Recognizing a helix and loop of PrtN with an antibody

A surface that mixes charged side chains, hydrophobic ones and exposed backbone poses a difficult problem: a binder must cover the nonpolar parts without stranding polar groups that have lost their water. The pyocin activator protein PrtN, from Pseudomonadota, presented such a surface to an antibody Fv. All structures and binding changes described here were computational predictions, not observations.

Target sequence: MPRPARPASPAPDTPPSTTVTALLAQHGAAVVPLEAVRESLFAHLSRDVFKRRLLAGDFPLPVLRADDSQKAALGVHIDDLAAFIDARRAEAQKELAQIMR

Starting antibody: VH: EVQLQQSGTVLARPGASVKMSCEASGYTFTNSIIHWLKKRPGQGLEWIGTIMVEFGLTSYNQRFKGKAKLTAVTSTSTAYMELSSLTNEDSAVYYCTRSGLNPETRGLMAYWGQGTTLTVSS VL: DIQMTQTTSSLSASLGDRVTISCRASQDVKNKLTWYQQKPDGTVKLLIYYASKLYSGVPSRFSGSGSGTDYSLTISNLEQEDVANYFCQQRLDGTFTFGGGTKLEIK

Co-folded model of the target and the binder:
Amino acid sequence: MPRPARPASPAPDTPPSTTVTALLAQHGAAVVPLEAVRESLFAHLSRDVFKRRLLAGDFPLPVLRADDSQKAALGVHIDDLAAFIDARRAEAQKELAQIMR
Amino acid sequence: EVQLQQSGTVLARPGASVKMSCEASGYTFTNSIIHWLKKRPGQGLEWIGTIMVEFGLTSYNQRFKGKAKLTAVTSTSTAYMELSSLTNEDSAVYYCTRSGLNPETRGLMAYWGQGTTLTVSS
Amino acid sequence: DIQMTQTTSSLSASLGDRVTISCRASQDVKNKLTWYQQKPDGTVKLLIYYASKLYSGVPSRFSGSGSGTDYSLTISNLEQEDVANYFCQQRLDGTFTFGGGTKLEIK
């Protein structure tokens, strides 16, 4: 079900929305459980290794709960996942630009 | 002025368990990652494990799985480490350290407690 | 485990000197290398992170360098308050291992 559009405060014409759109289609939720994040982006890491590296700051991913309950699942907001992916893309584009000069 | 106050010296017998504490002040405890370290004379520091205190998410050095258990109580701003099945190899000074939640600083042990000395003897 | 080696266990120098403390890793730690200072009273301060970035509030006479397996901490214009134990720490892949330390004394 689509949300009503907000009046845009448009400045950027870049497509961060394509990354958010793809992630939303994949996960169906605004907060993605940690195991789903691992399976999607870090499948080469075991659950223990993913958790260890997350805690050590290897991934710039804020962790949150969906509500205040200590039993609520831990996850990552989809905007933060998109920002992570977009940052990796930007770094790759920068490296490509340096090679092509 | 972030401070980490650790519990006092412990004398224990082999086979016992001990639970030591690390009380935070001067900052919001829930925005903390607490690391626990072991220091024996003549040896370098050893990492035991790490806890993200808001969520209770933990990671352990494989050598300390089953030996150490990390918990936290946010209402008292206190992290705990329990060591079980003590042997004389567990005699050491134990430190708690803190880093923040920002990914850039998350693995940096910027604040250190004063240490808790554990002596295990028969 | 990644072994961190500081082959020099103690070092004597004069006020105003430039000293360099070395730390070697058993494998590439990809600049995830941190330097700490432990004062004689036991207090520990973080000095350098990511091999070369100066932590907030640390005097600029401290600097870090190196890459791969070989890293260094340099203290220029040595001062009396620099009497301390200096140790390195790697944090590759979320594991933490520490060097044995180098004690710096003023002669």

Antibody residues are labelled VH or VL and numbered sequentially along each chain; unlabelled residues belong to PrtN. The site comprised a helical stretch, including D48 and K51 to A56, and the loop from G57 to R65, together with L34 and L74. Each mutant was made from and compared with the template, the best design up to that point.

The first replacement was VH R106->F in CDR-H3. The arginine had hydrogen-bonded to the backbone of L54 and L61 and lain against L55 and G57. The mutant ranked far worse, and no reliable binding mode emerged. A phenyl ring cannot donate hydrogen bonds to backbone carbonyls, which probably mattered here.

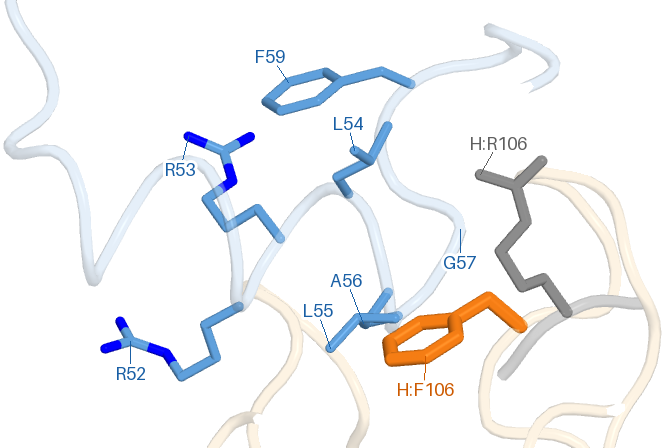
VH R106->F overlaid on the template's pose near L54 to G57, with the old side chain gray, the new one orange and target residues blue. These views use one predicted model apiece and draw its polar contacts as dashes; the description keeps to bonds found in a majority of the models.

VL F96->M changed a CDR-L3 ring that rested on A56. Predicted binding was stronger, and this mutant became the template. The methionine made no persistent target contact, but VL R91 gained a salt bridge to D58, while VH P103 lost P60 and VH R106 lost its bond to L54 and its packing on L55. The benefit may have been indirect, with the flexible side chain letting neighboring loops settle differently.

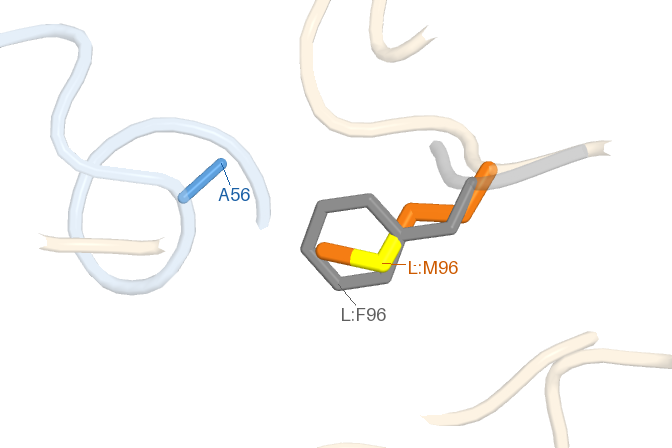
VL F96->M beside A56.

VH G107->M added a side chain where CDR-H3 had only grazed L55 and A56. It ranked worse. The methionine reached A56, VH R106 bonded to the L55 backbone and VL T95 met R52, but VH M52 lost V63. The added bulk may have shifted the fit at the expense of packing elsewhere.

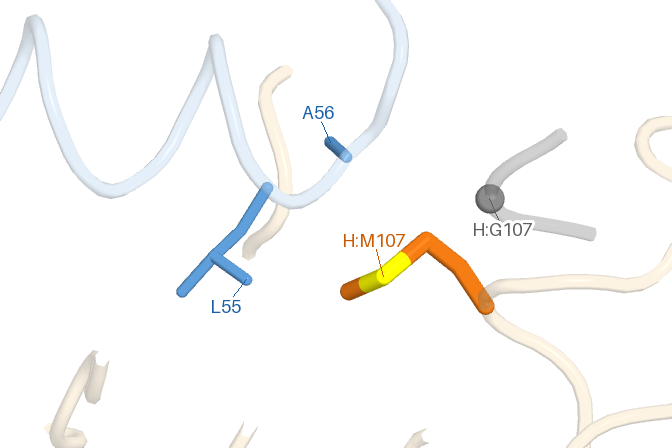
VH G107->M beside L55 and A56.

VH F55->I and VH S59->N were combined in CDR-H2. The phenylalanine had covered V63, L64, R65 and L74, with a backbone hydrogen bond to R65, and the serine had touched R52. Predicted binding was much weaker, with no dependable pose. Loss of the broad ring was a plausible cause, though the two effects could not be separated.

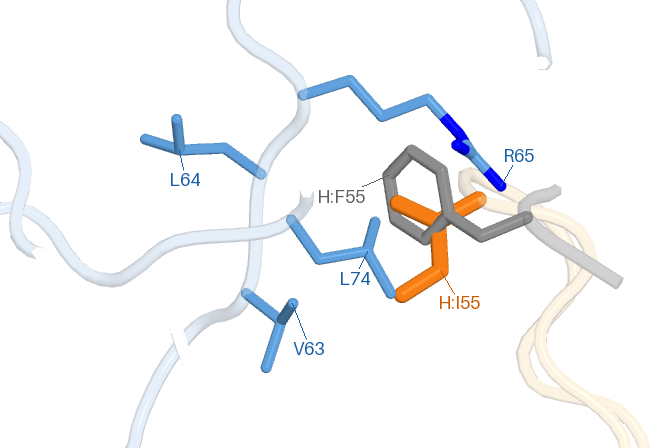
VH F55->I with V63, L64, R65 and L74.

VH L57->D replaced a CDR-H2 leucine nestled against K51, L55 and L74. This mutant ranked far worse and could not be placed with confidence. Although K51 offered a positive charge nearby, burying a carboxylate against leucines would probably have cost more than that pairing could repay.

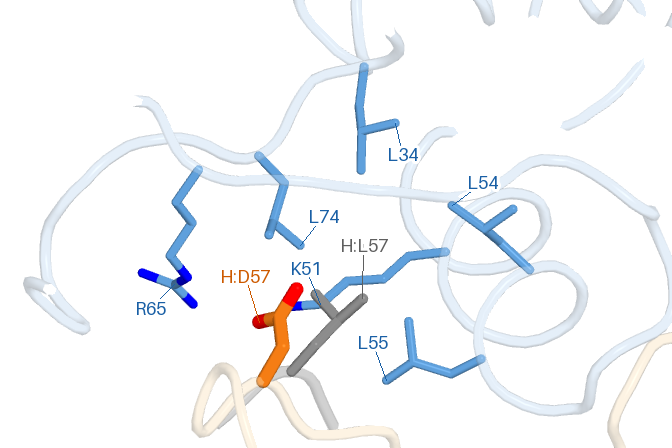
VH L57->D among L34, K51, L54, L55, R65 and L74.

VH T50->H accompanied VH F55->S. The threonine had lightly touched L55, while the ring lay across V63, L64, R65 and L74. The pair ranked far worse, leaving the binding mode uncertain. Serine could have uncovered the hydrophobic patch, histidine could have crowded L55, or both.

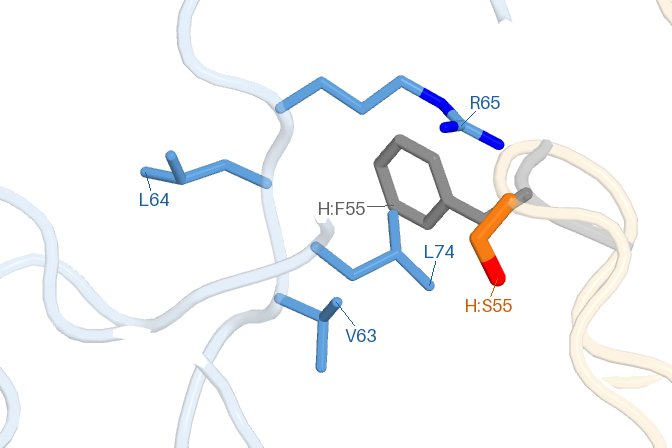
VH F55->S overlaid on the template's pose near V63, L64, R65 and L74.

VL G94->Y altered a CDR-L3 glycine that skimmed R52, R53, A56 and D58. Predicted binding was far weaker, and no convincing complex formed. The glycine's light contacts may have reflected a close approach of the backbone, with no room for a ring.

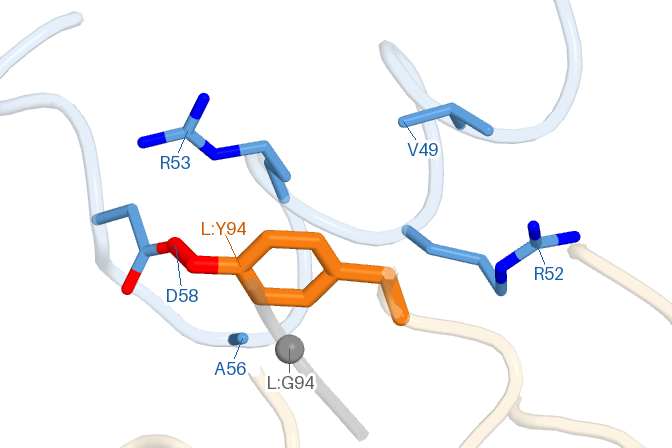
VL G94->Y near V49, R52, R53, A56 and D58.

VH R106->F was then tried in the template carrying VL M96, where the arginine only brushed L54, A56, G57, F59 and L61. Again it ranked far worse, without a reliable pose. Even a loosely seated arginine apparently suited this backbone-rich spot better than a nonpolar ring.

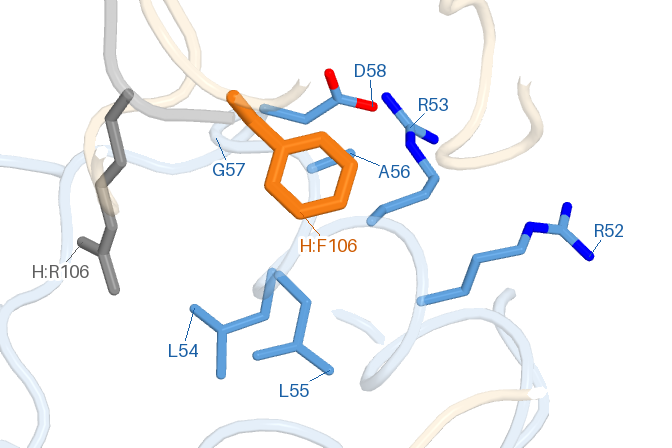
VH R106->F overlaid on the template's pose along R52 to D58.

VH G107->L returned to the glycine next to L55 and A56. The mutant ranked far worse, and its placement was unresolved. Together with the methionine result, this suggested a tight space in which a branched side chain was harder to accommodate than a flexible one.

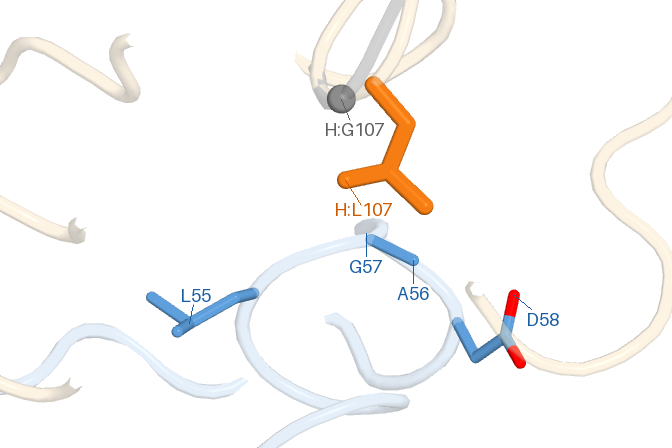
VH G107->L overlaid on the template's pose near L55 to D58.

VH F55->Q and VH L57->Q changed both the ring over V63, L64, R65 and L74 and the leucine against K51, L55 and L74. Predicted binding became much weaker, and no trustworthy pose remained. Amides were probably poor partners for this largely nonpolar surface, though neither replacement was tested alone.

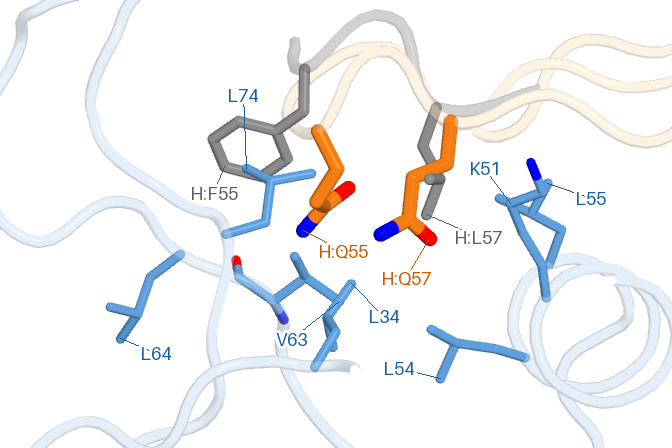
VH F55->Q and VH L57->Q overlaid on the template's pose near K51, L55, V63 and L74.

VL G94->M put a flexible chain on the glycine bordering R52, R53, A56 and D58. It ranked far worse, with no settled binding mode. Since tyrosine had fared similarly, the position probably needed either glycine's small size or its freedom of backbone conformation.

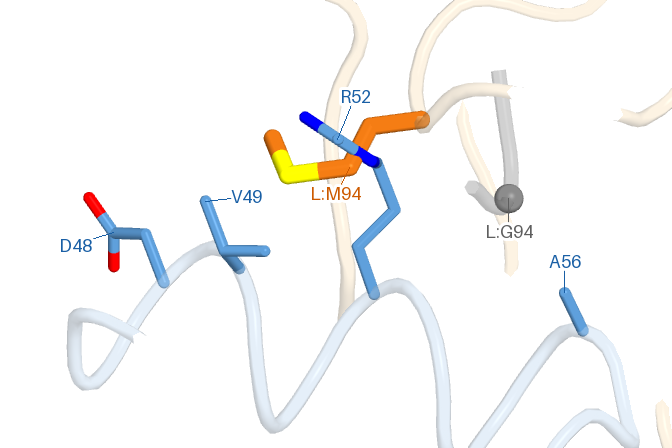
VL G94->M overlaid on the template's pose near D48, V49, R52 and A56.

VH M52->Y replaced the CDR-H2 methionine that spanned L55 and V63. Predicted binding was far weaker, and the complex was poorly defined. A rigid ring with a hydroxyl may not have fitted where a slender chain had.

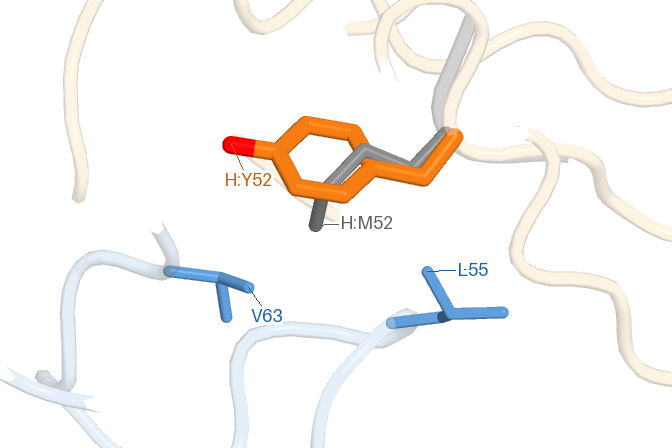
VH M52->Y with L55 and V63.

VH M52->V shortened that same contact with L55 and V63. It too ranked far worse and gave no credible pose. Hydrophobicity alone was apparently insufficient: both results pointed to a need for methionine's reach and flexibility.

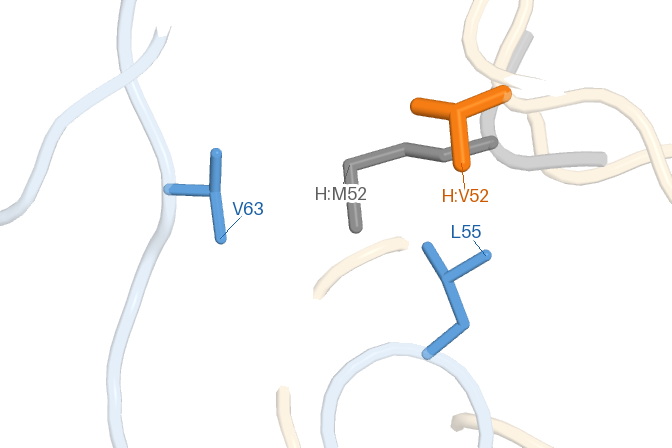
VH M52->V with L55 and V63.

VH I33->V trimmed a methyl group from a CDR-H1 residue in slight contact with L55. The mutant ranked better and became the template. Valine still only grazed L55, but nearby VH N31 now lay against P62 and V63 and hydrogen-bonded to the V63 backbone. The smaller residue may have let CDR-H1 approach the target loop more closely.

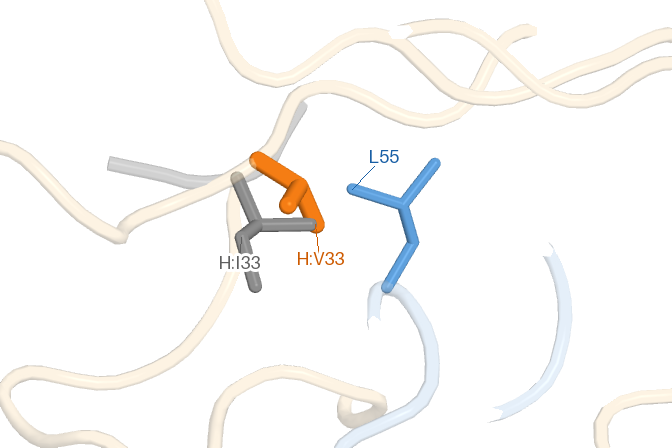
VH I33->V beside L55.

VH F29->S and VH N31->Q were made together in CDR-H1. The phenylalanine had no lasting target contact; the asparagine touched P62 and V63 and bonded to the V63 backbone. Predicted binding was stronger, and both were carried into the template. Glutamine kept the P62 contact and the hydrogen bond but lost the packing on V63, serine stayed off the target, and VH P103 gained P60, L61 and P62. Better seating along this loop could have explained the gain, but neither replacement could be credited individually.

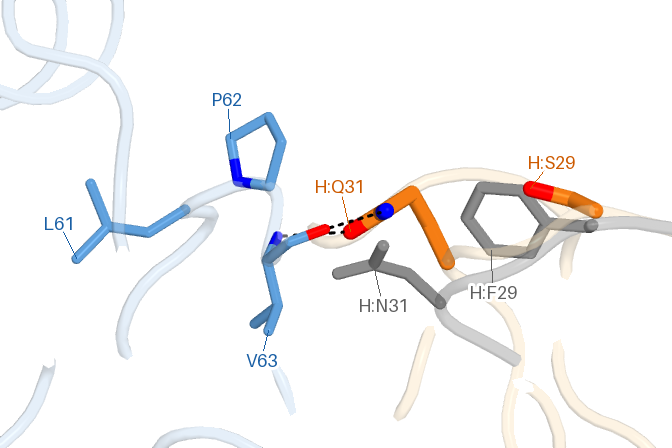
VH N31->Q and VH F29->S with L61, P62 and V63.

VH R106->Y replaced an arginine that now bonded to the backbone of L54 and L61 and rested on L55 and A56. It ranked far worse, and no pose was dependable. As with phenylalanine, a ring seemed a poor substitute; tyrosine's hydroxyl presumably could not match the reach and multiple donors of arginine.

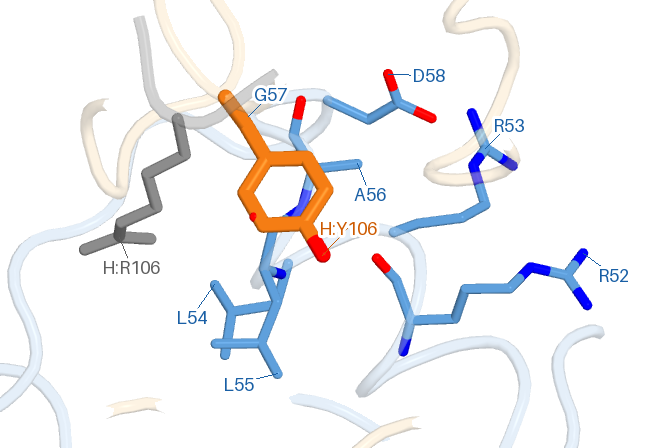
VH R106->Y overlaid on the template's pose along R52 to D58.

VH F55->I was next paired with VH T58->I. The ring had covered V63, L64, R65 and L74, and the threonine's backbone had bonded to K51. Predicted binding was weaker. VH I58 kept the K51 bond, while VH I55 touched V63 and L74 and made a backbone bond to R65, but no longer packed against L64 or R65. Reduced coverage was a likely cost, although VH T58->I may have contributed.

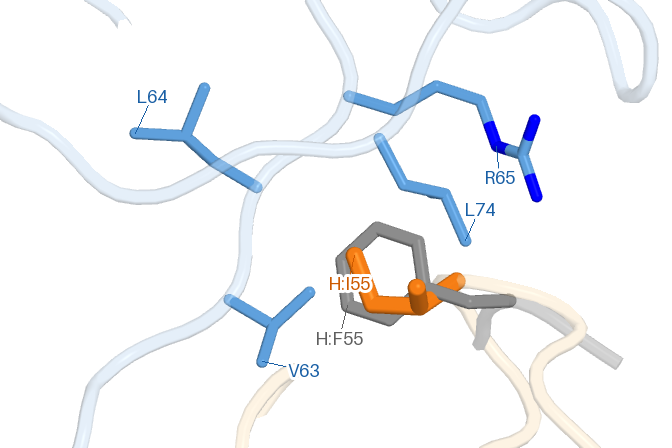
VH F55->I with V63, L64, R65 and L74.

VL R91->P replaced the CDR-L3 arginine that bonded to the A56 backbone and paired with D58. The mutant ranked far worse. Proline made no persistent target contact, VH P103 lost L61 and P62, and VL K32 no longer lay near the like-charged R53. Losing the polar anchor, perhaps along with a distorted loop, seemed to outweigh any relief from repulsion.

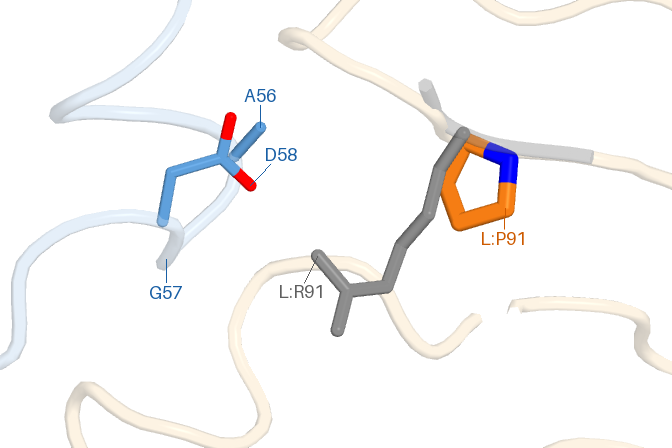
VL R91->P near A56, G57 and D58.

The best design carried VH F29->S, VH N31->Q, VH I33->V and VL F96->M. It ranked far better than the starting antibody, with a confidently predicted interface.

Final antibody: VH: EVQLQQSGTVLARPGASVKMSCEASGYTSTQSVIHWLKKRPGQGLEWIGTIMVEFGLTSYNQRFKGKAKLTAVTSTSTAYMELSSLTNEDSAVYYCTRSGLNPETRGLMAYWGQGTTLTVSS VL: DIQMTQTTSSLSASLGDRVTISCRASQDVKNKLTWYQQKPDGTVKLLIYYASKLYSGVPSRFSGSGSGTDYSLTISNLEQEDVANYFCQQRLDGTMTFGGGTKLEIK

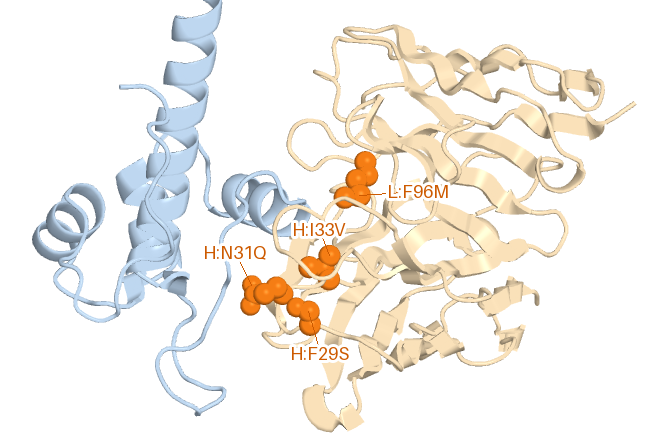
The final complex, with PrtN pale blue, the antibody pale orange and side chains that differ from the start as orange spheres.

The predictions favored a nonpolar CDR-H2 face over L55, V63, L64 and L74: a flexible methionine at VH 52, a broad ring at VH 55 and leucine at VH 57. They favored arginine at VH 106 for the backbone of L54 and L61, and at VL 91 for the A56 backbone and D58. Along P60 to V63, the preferred arrangement had proline at VH 103 and an amide at VH 31, with the smaller valine at VH 33; methionine was preferred to phenylalanine at VL 96. Salt bridges from VH K65 to D48, VL K32 to D58 and VL D93 to R53 were present but untested. The changes to avoid were polar groups on the hydrophobic patch, rings or proline in place of the anchoring arginines, and bulk at VL G94 or VH G107, whose backbone bonded to that of A56 in the final model.